The target was a blue (type 1) copper domain-containing protein from Flavobacteriaceae.

Target sequence: MTLTTVLYTNAQTMKKDAMMAAADQVNIISLEQTAGEFTQKSVTVNAGTYIFEVANNGVDHNVGFVLVRKGDDLSKPENHIKTAYVTAPVGTDKSETSQPTTLTKGEYVYFCPLNPTSTDNLLIVK

Starting antibody Fv, with heavy (HC) and light (LC) chains each numbered sequentially: VH: QVQLVQSGAEVKKPGASVKVSCKAFGYSLLYSEIHWVRQAPGQGLEWVGWIDNFFGDTNYAQKFQGRVTMTRDTSISTAYMELSRLRSDDTAVYYCARYVHRKEPEIIWGQGTMVTVSS VL: DIQMTQSPSSVSASVGDRVTIACRASESVSSSLNWYQQRPGKAPQLLIYAASKLQSGVPSRFSGSGSGTDFTLTINSLQPEDFATYYCQQRKSSTKTFGGGTKLEIK

A model of the two together, with the target as the first chain:
Amino acid sequence: MTLTTVLYTNAQTMKKDAMMAAADQVNIISLEQTAGEFTQKSVTVNAGTYIFEVANNGVDHNVGFVLVRKGDDLSKPENHIKTAYVTAPVGTDKSETSQPTTLTKGEYVYFCPLNPTSTDNLLIVK
Amino acid sequence: QVQLVQSGAEVKKPGASVKVSCKAFGYSLLYSEIHWVRQAPGQGLEWVGWIDNFFGDTNYAQKFQGRVTMTRDTSISTAYMELSRLRSDDTAVYYCARYVHRKEPEIIWGQGTMVTVSS
Amino acid sequence: DIQMTQSPSSVSASVGDRVTIACRASESVSSSLNWYQQRPGKAPQLLIYAASKLQSGVPSRFSGSGSGTDFTLTINSLQPEDFATYYCQQRKSSTKTFGGGTKLEIK
């Protein structure tokens, strides 16, 4: 897995073949949102650096992605892991990616910022 | 409990601008969309546009392109609609509506703001 | 912008009647269609979303059907509080256009 440093606000420049950092490997965590929920309720990964790829599958509005450590107050933006934000709104039937995000051992919660009450999604980092 | 409170009625002359505010209480504006809908006296509903409060992204109905700007200030939980180059057929009640997407949508309307444009 | 046409523009009916309101889109909106009720002097309220799904708290006498371009709102056993204007709204495109409305008058 090649590390890709994502420095752009334009989804086009973040697509598939953009190579900004040469030899480093980056793992991708792919998540899909359908109406009112993520299809993945739990994901388990090893500690490391990841890019989140979020797909909007048929949702009739933009969706996003927020990552917070489990136990932190989800309603406080200062608790958001900001590198994990997708860099553009995820339009219907589109995908967008985050910046590289370093995950350390522990548990995280992920949710869509436009559906904050859907917060039962768990990212487990070993 | 979530409430949307809009700024008060406005009387404007043709060619002026108006900026209507929409303040959210009881929930963060950050996790919602604000739609703006107007209704001229005795007429139907007309969608003006919306703003994604998290990303700040906007879409406007074609007839308002170039005349409307929607913004928000999440630090005070307030969204704004500014309509410029007013003309008499812009006379309407302007509603903001908070739209939260889930399995079932939640929508809450402000009380409306009457904007009267007269020469 | 997708054009939404409602018919009829007005209807008069009695308490207990079944009323049907039509909404037609200029191009397919799939099932991305909402129905709203607006009582005089009030903001609109959502009744039906995704063409056929009843919003929580809305009486079961309301129902929606259709997909693509042709949609119907049905009110079974009309009640006095149902005197209102009804609007469809498509939500498929980036611009969320309303139909022209149907005024329901109770005899």

Every structure and binding outcome described here was computationally predicted rather than measured.

Taken together, HC serine 28 to threonine and leucine 30 to isoleucine appeared to favor predicted binding. Thr28 grazed target Ser75, whereas serine had made no lasting contact, and Ile30 rested on target Pro77 as leucine had. Beta-branched side chains may have suited this stretch of CDR-H1, though neither change could be credited alone. This design became the running best.

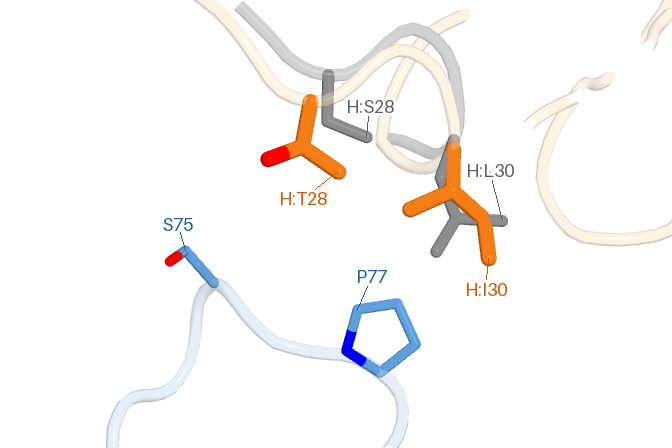
HC serine 28 to threonine and leucine 30 to isoleucine near target Ser75 and Pro77, with old side chains gray, new ones orange and target residues blue. Throughout, dashed lines are the polar contacts of just the one model drawn; the discussion ignores those that don't recur across predictions.

Checked in silico, HC tyrosine 31 to serine with lysine 103 to tyrosine looked like a major downgrade. Tyr31 had hydrogen-bonded to the target's Leu74 backbone and His80 while lying against His80, Phe111 and Pro113; Lys103 had only brushed target Gly36. The new complex could not be modelled reliably, but losing the ring at 31 seemed the likelier cause.

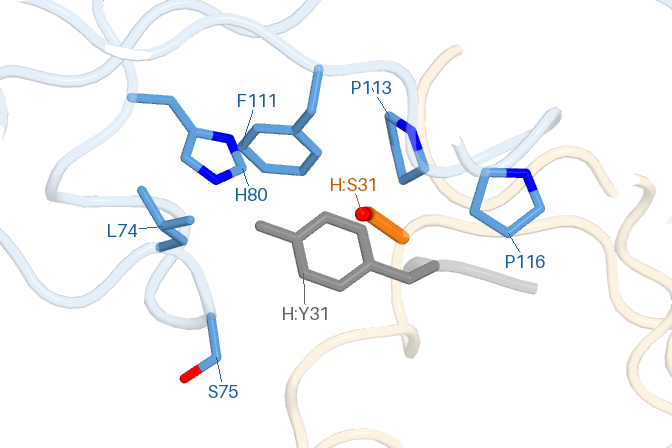
HC tyrosine 31 to serine, with target Leu74, His80, Phe111 and Pro113.

Under HC phenylalanine 55 to valine, predicted binding was far worse. This CDR-H2 ring had covered target Gly64, Ala88 and Pro89, and without it no dependable binding arrangement emerged. Valine, although hydrophobic, was probably too short to span those small loop residues.

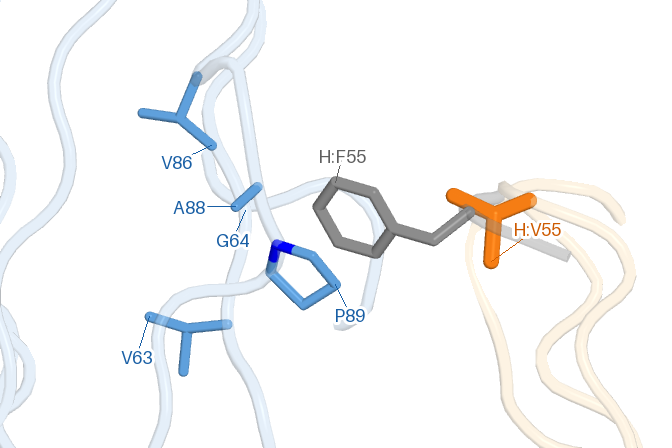
HC phenylalanine 55 to valine, with target Gly64, Ala88 and Pro89.

Taken on its own, HC isoleucine 30 to valine appeared to disfavor predicted binding. Ile30 had leaned on Pro77, in a target helix. Valine kept the branching with one carbon fewer, and the antibody's placement became uncertain, suggesting that reach toward the proline mattered.

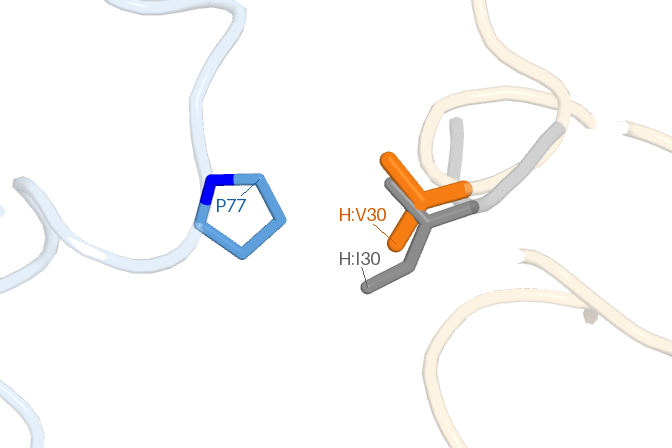
HC isoleucine 30 to valine, beside target Pro77.

In silico, HC tyrosine 31 to phenylalanine with valine 100 to isoleucine looked like a steep downgrade. Phenylalanine lacked the hydroxyl for hydrogen bonding to target Leu74 and His80, while isoleucine added bulk where Val100, in CDR-H3, had met target Pro116. With no trustworthy model of the complex, either change could have been responsible.

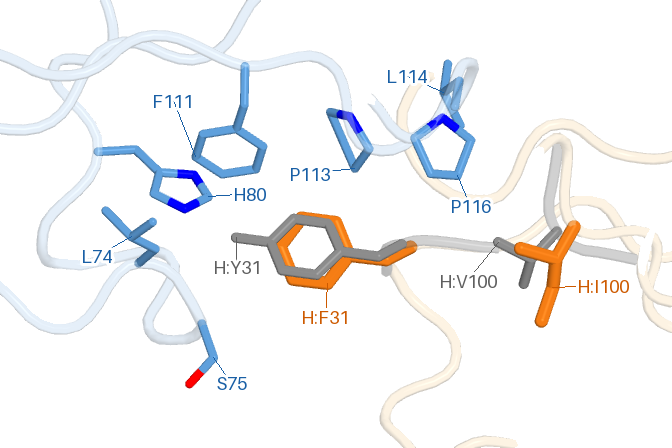
HC tyrosine 31 to phenylalanine and valine 100 to isoleucine, with target Leu74, His80 and Pro116.

Under HC leucine 29 to isoleucine and tyrosine 31 to phenylalanine, computed binding was worse. Leu29 had made no consistent target contact, and the new design could not be placed with confidence. Another setback involving Phe31 pointed to the missing hydroxyl, without isolating it.

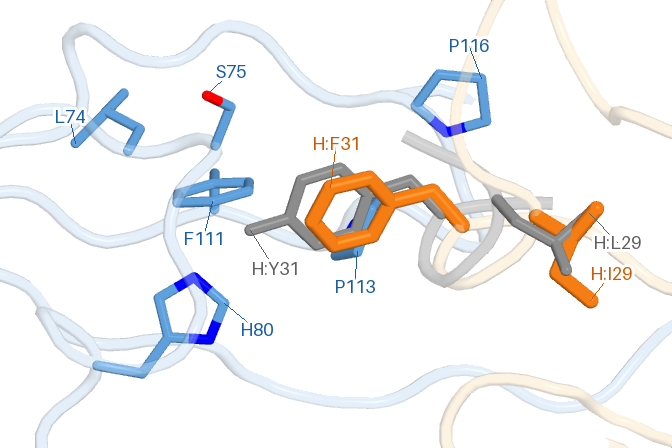
HC leucine 29 to isoleucine and tyrosine 31 to phenylalanine, with target Leu74 and His80.

By itself, HC phenylalanine 54 to methionine appeared to strongly disfavor predicted binding. Phe54 had nestled against target Val66, Tyr85 and Pro113, and its replacement left the interface unresolved. That hydrophobic patch probably suited a flat, rigid ring better than a slender, flexible chain.

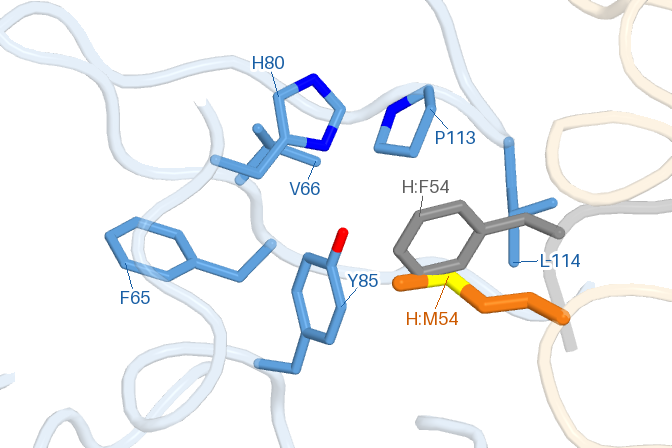
HC phenylalanine 54 to methionine, with target Val66, Tyr85 and Pro113.

Checked computationally, HC valine 100 to isoleucine with arginine 102 to lysine looked like a downgrade. Ile100 preserved the packing against target Pro116. Arg102 had skimmed target Gly36, Asn115 and Pro116, whereas Lys102 skimmed only Pro116. Such faint differences did not clearly explain the decline.

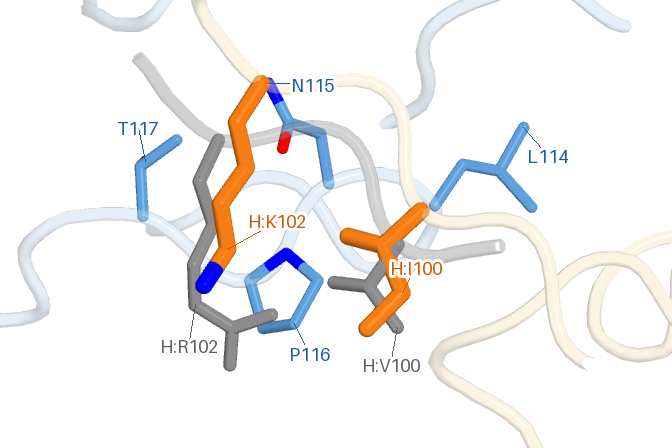
HC valine 100 to isoleucine and arginine 102 to lysine, with target Asn115 and Pro116.

With HC threonine 28 to tyrosine and isoleucine 30 to tryptophan, expected binding was far worse. The smaller residues had touched target Ser75 lightly and Pro77 more fully. Large aromatics may have crowded this spot, although the model was too uncertain to show how.

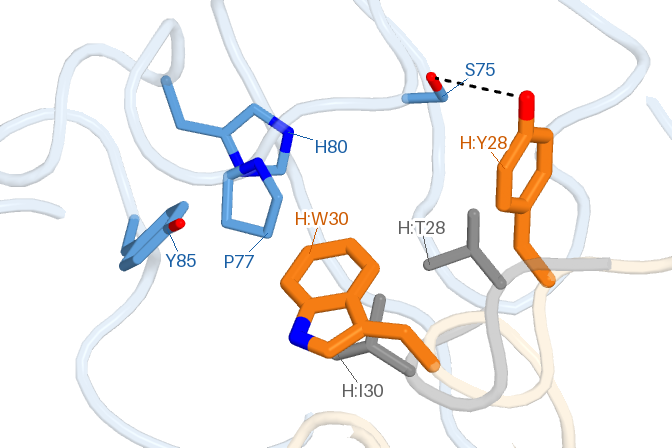
HC threonine 28 to tyrosine and isoleucine 30 to tryptophan, with target Ser75 and Pro77.

Taken alone, HC serine 32 to valine appeared to sharply disfavor modelled binding. Ser32 had no persistent target contact and the variant gave no reliable complex, so contacts offered no explanation. A branched, nonpolar side chain might have disturbed the loop carrying HC Tyr31.

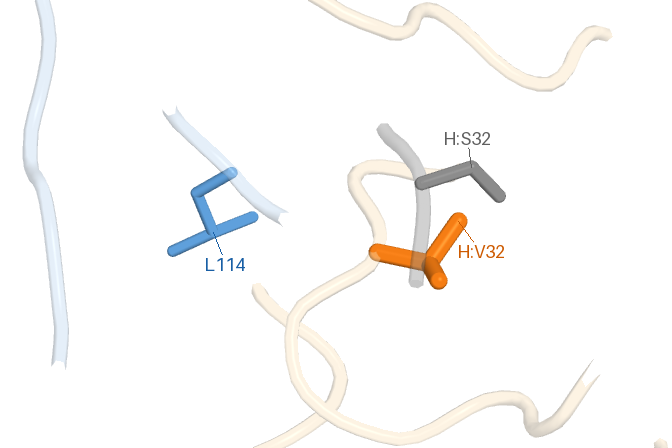
HC serine 32 to valine, near target Leu114.

Tested in silico, HC lysine 103 to arginine looked like a large downgrade. Lys103 had made only glancing contact with target Gly36, and arginine's position could not be established. Keeping the positive charge was evidently not enough, but the contacts did not reveal why.

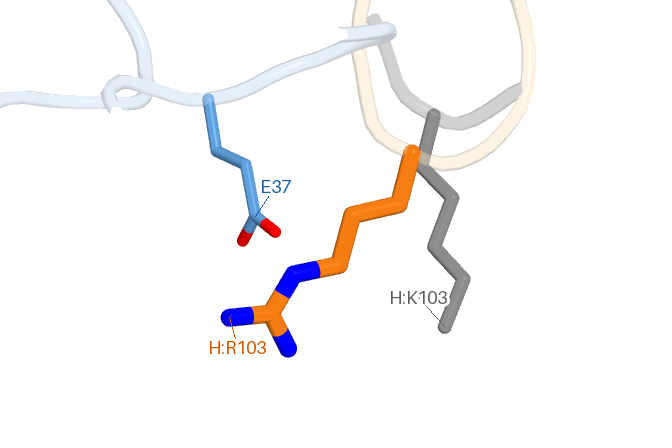
HC lysine 103 to arginine, near target Glu37.

Under HC tyrosine 31 to leucine and histidine 101 to leucine, predicted binding was worse. Leu31 retained only target Pro113, losing tyrosine's hydrogen bonds. His101 had pressed against and hydrogen-bonded to target His61; Leu101 instead lay against target Ala35 and Val59, its backbone bonding to His61 and the Gly36 backbone. Elsewhere, HC Glu33, Trp50 and Asp57 gained contact with target His61, Asn62 and Pro89, respectively. The antibody seemed to have shifted, and its new contacts apparently did not repay those lost.

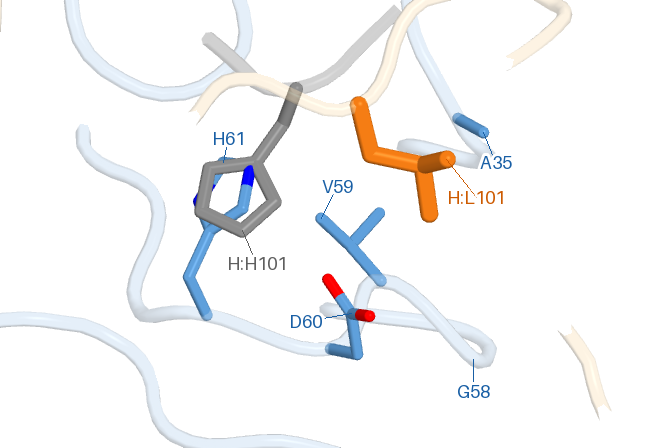
HC histidine 101 to leucine, with target Ala35, Val59 and His61 and the old binder overlaid on the new pose.

Together, HC tyrosine 31 to phenylalanine and phenylalanine 55 to leucine appeared to heavily disfavor computed binding. The pair removed both the hydroxyl facing target Leu74 and His80 and the ring over target Gly64, Ala88 and Pro89. No convincing interface emerged, and both losses may have contributed.

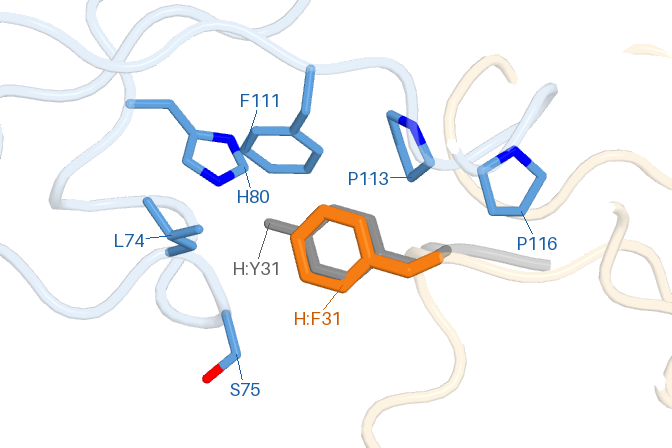
HC tyrosine 31 to phenylalanine, with target Leu74, His80 and Phe111.

Checked in silico, HC tyrosine 31 to isoleucine with arginine 102 to threonine looked like a severe downgrade. Isoleucine offered neither ring nor hydroxyl to the target site around His80, while Arg102 had only light contacts to lose. Suspicion therefore fell on position 31, though the poorly defined complex left threonine's effect unknown.

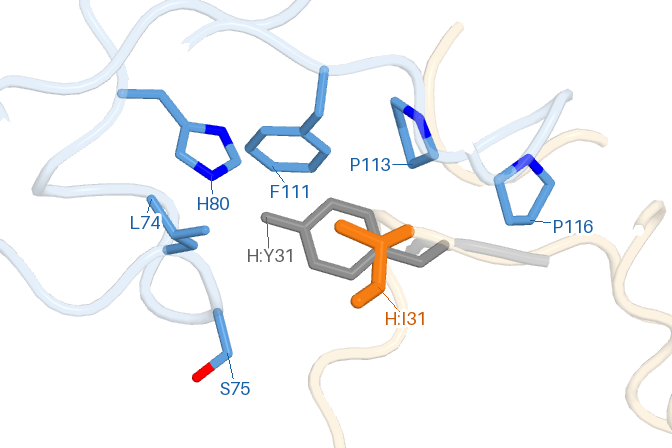
HC tyrosine 31 to isoleucine, with target His80, Phe111 and Pro113.

Under HC arginine 102 to aspartate, predicted binding was better. Where arginine had skimmed the surface, Asp102 settled against target Asn115 and Thr117, hydrogen-bonding to Thr117's side chain and backbone and, through its own backbone, to Asn115. A short carboxylate probably suited the hydrogen-bond donors on this loop. HC Lys103 also gained a salt bridge to target Glu37, while HC His101 lost its hydrogen bond to target His61. This design became the running best.

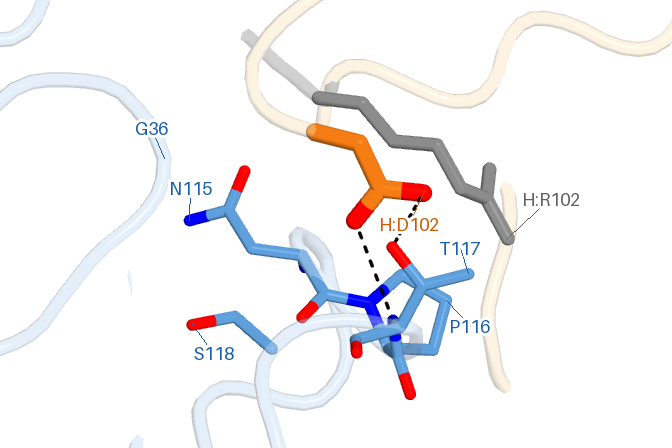
HC arginine 102 to aspartate, with target Asn115, Pro116 and Thr117.

Taken on its own, HC tyrosine 99 to phenylalanine appeared binding-neutral in the prediction. Neither residue engaged the target steadily, so this CDR-H3 hydroxyl seemed dispensable. The running best kept Tyr99.

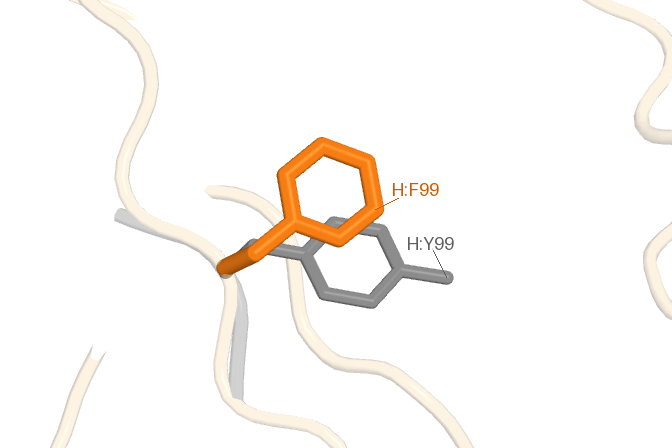
HC tyrosine 99 to phenylalanine, with no target residue close enough to draw.

Examined in silico, HC glutamate 106 to aspartate with isoleucine 107 to leucine looked like an upgrade. Neither position held a target contact before or after, so any benefit was presumably indirect, perhaps through the shape of CDR-H3. Both changes entered the running best.

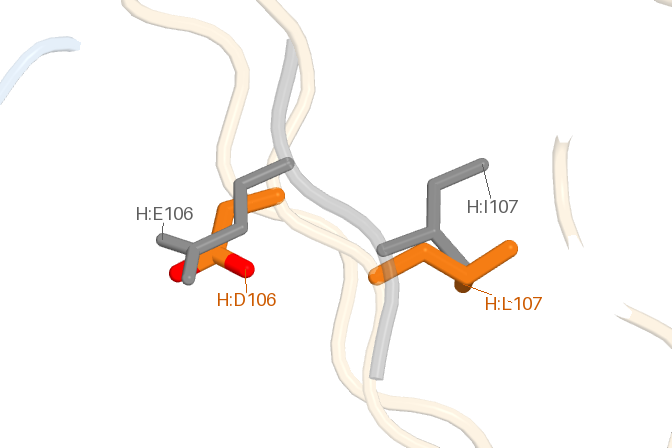
HC glutamate 106 to aspartate and isoleucine 107 to leucine, with no target residue near enough to show.

That design was the best overall, carrying HC Thr28, Ile30, Asp102, Asp106 and Leu107 with an unchanged LC. Its predicted binding was far better than the starting design's, and its interface was modelled with moderate confidence.

Final sequence: VH: QVQLVQSGAEVKKPGASVKVSCKAFGYTLIYSEIHWVRQAPGQGLEWVGWIDNFFGDTNYAQKFQGRVTMTRDTSISTAYMELSRLRSDDTAVYYCARYVHDKEPDLIWGQGTMVTVSS VL: DIQMTQSPSSVSASVGDRVTIACRASESVSSSLNWYQQRPGKAPQLLIYAASKLQSGVPSRFSGSGSGTDFTLTINSLQPEDFATYYCQQRKSSTKTFGGGTKLEIK

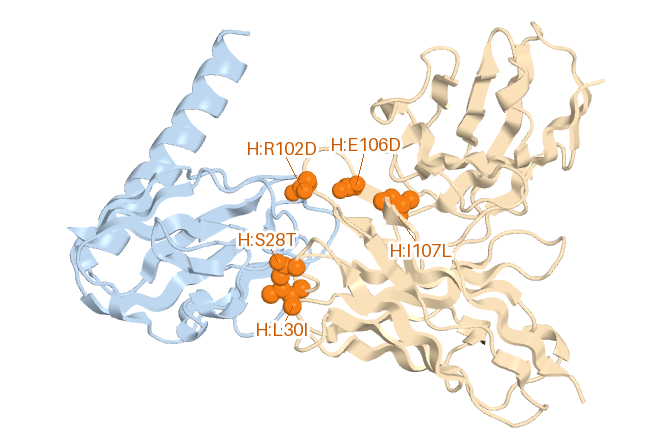
The whole final complex, with the target pale blue, the binder pale orange and side chains that differ from the start as orange spheres.

Against this target, the predictions favored an aromatic core on the HC: Tyr31, with its ring against target His80, Phe111, Pro113 and Pro116 and its hydrogen bonds to Leu74 and His80; Phe54 on target Val66, Tyr85 and Pro113; and Phe55 across the target patch around Gly64 and Pro89. Single changes supported both phenylalanines, whereas Tyr31 was only ever replaced alongside another residue.

Around that core, they favored an aliphatic side chain longer than valine at HC 30 for target Pro77, a small polar residue at HC 28, where threonine ultimately hydrogen-bonded to the target's Ser75 backbone, aspartate at HC 102 for target Thr117, and lysine at HC 103 for target Glu37. HC Asp52, Val100 and His101 added packing against target Leu114, Pro116 and His61, respectively, and LC Ser32 hydrogen-bonded to target Asp60.

The predictions argued against giving up the core rings or the Tyr31 hydroxyl, placing large aromatics at both HC 28 and 30, or introducing valine at HC 32 or arginine at HC 103. Here, preserving charge or hydrophobicity alone was no guarantee of preserving predicted binding.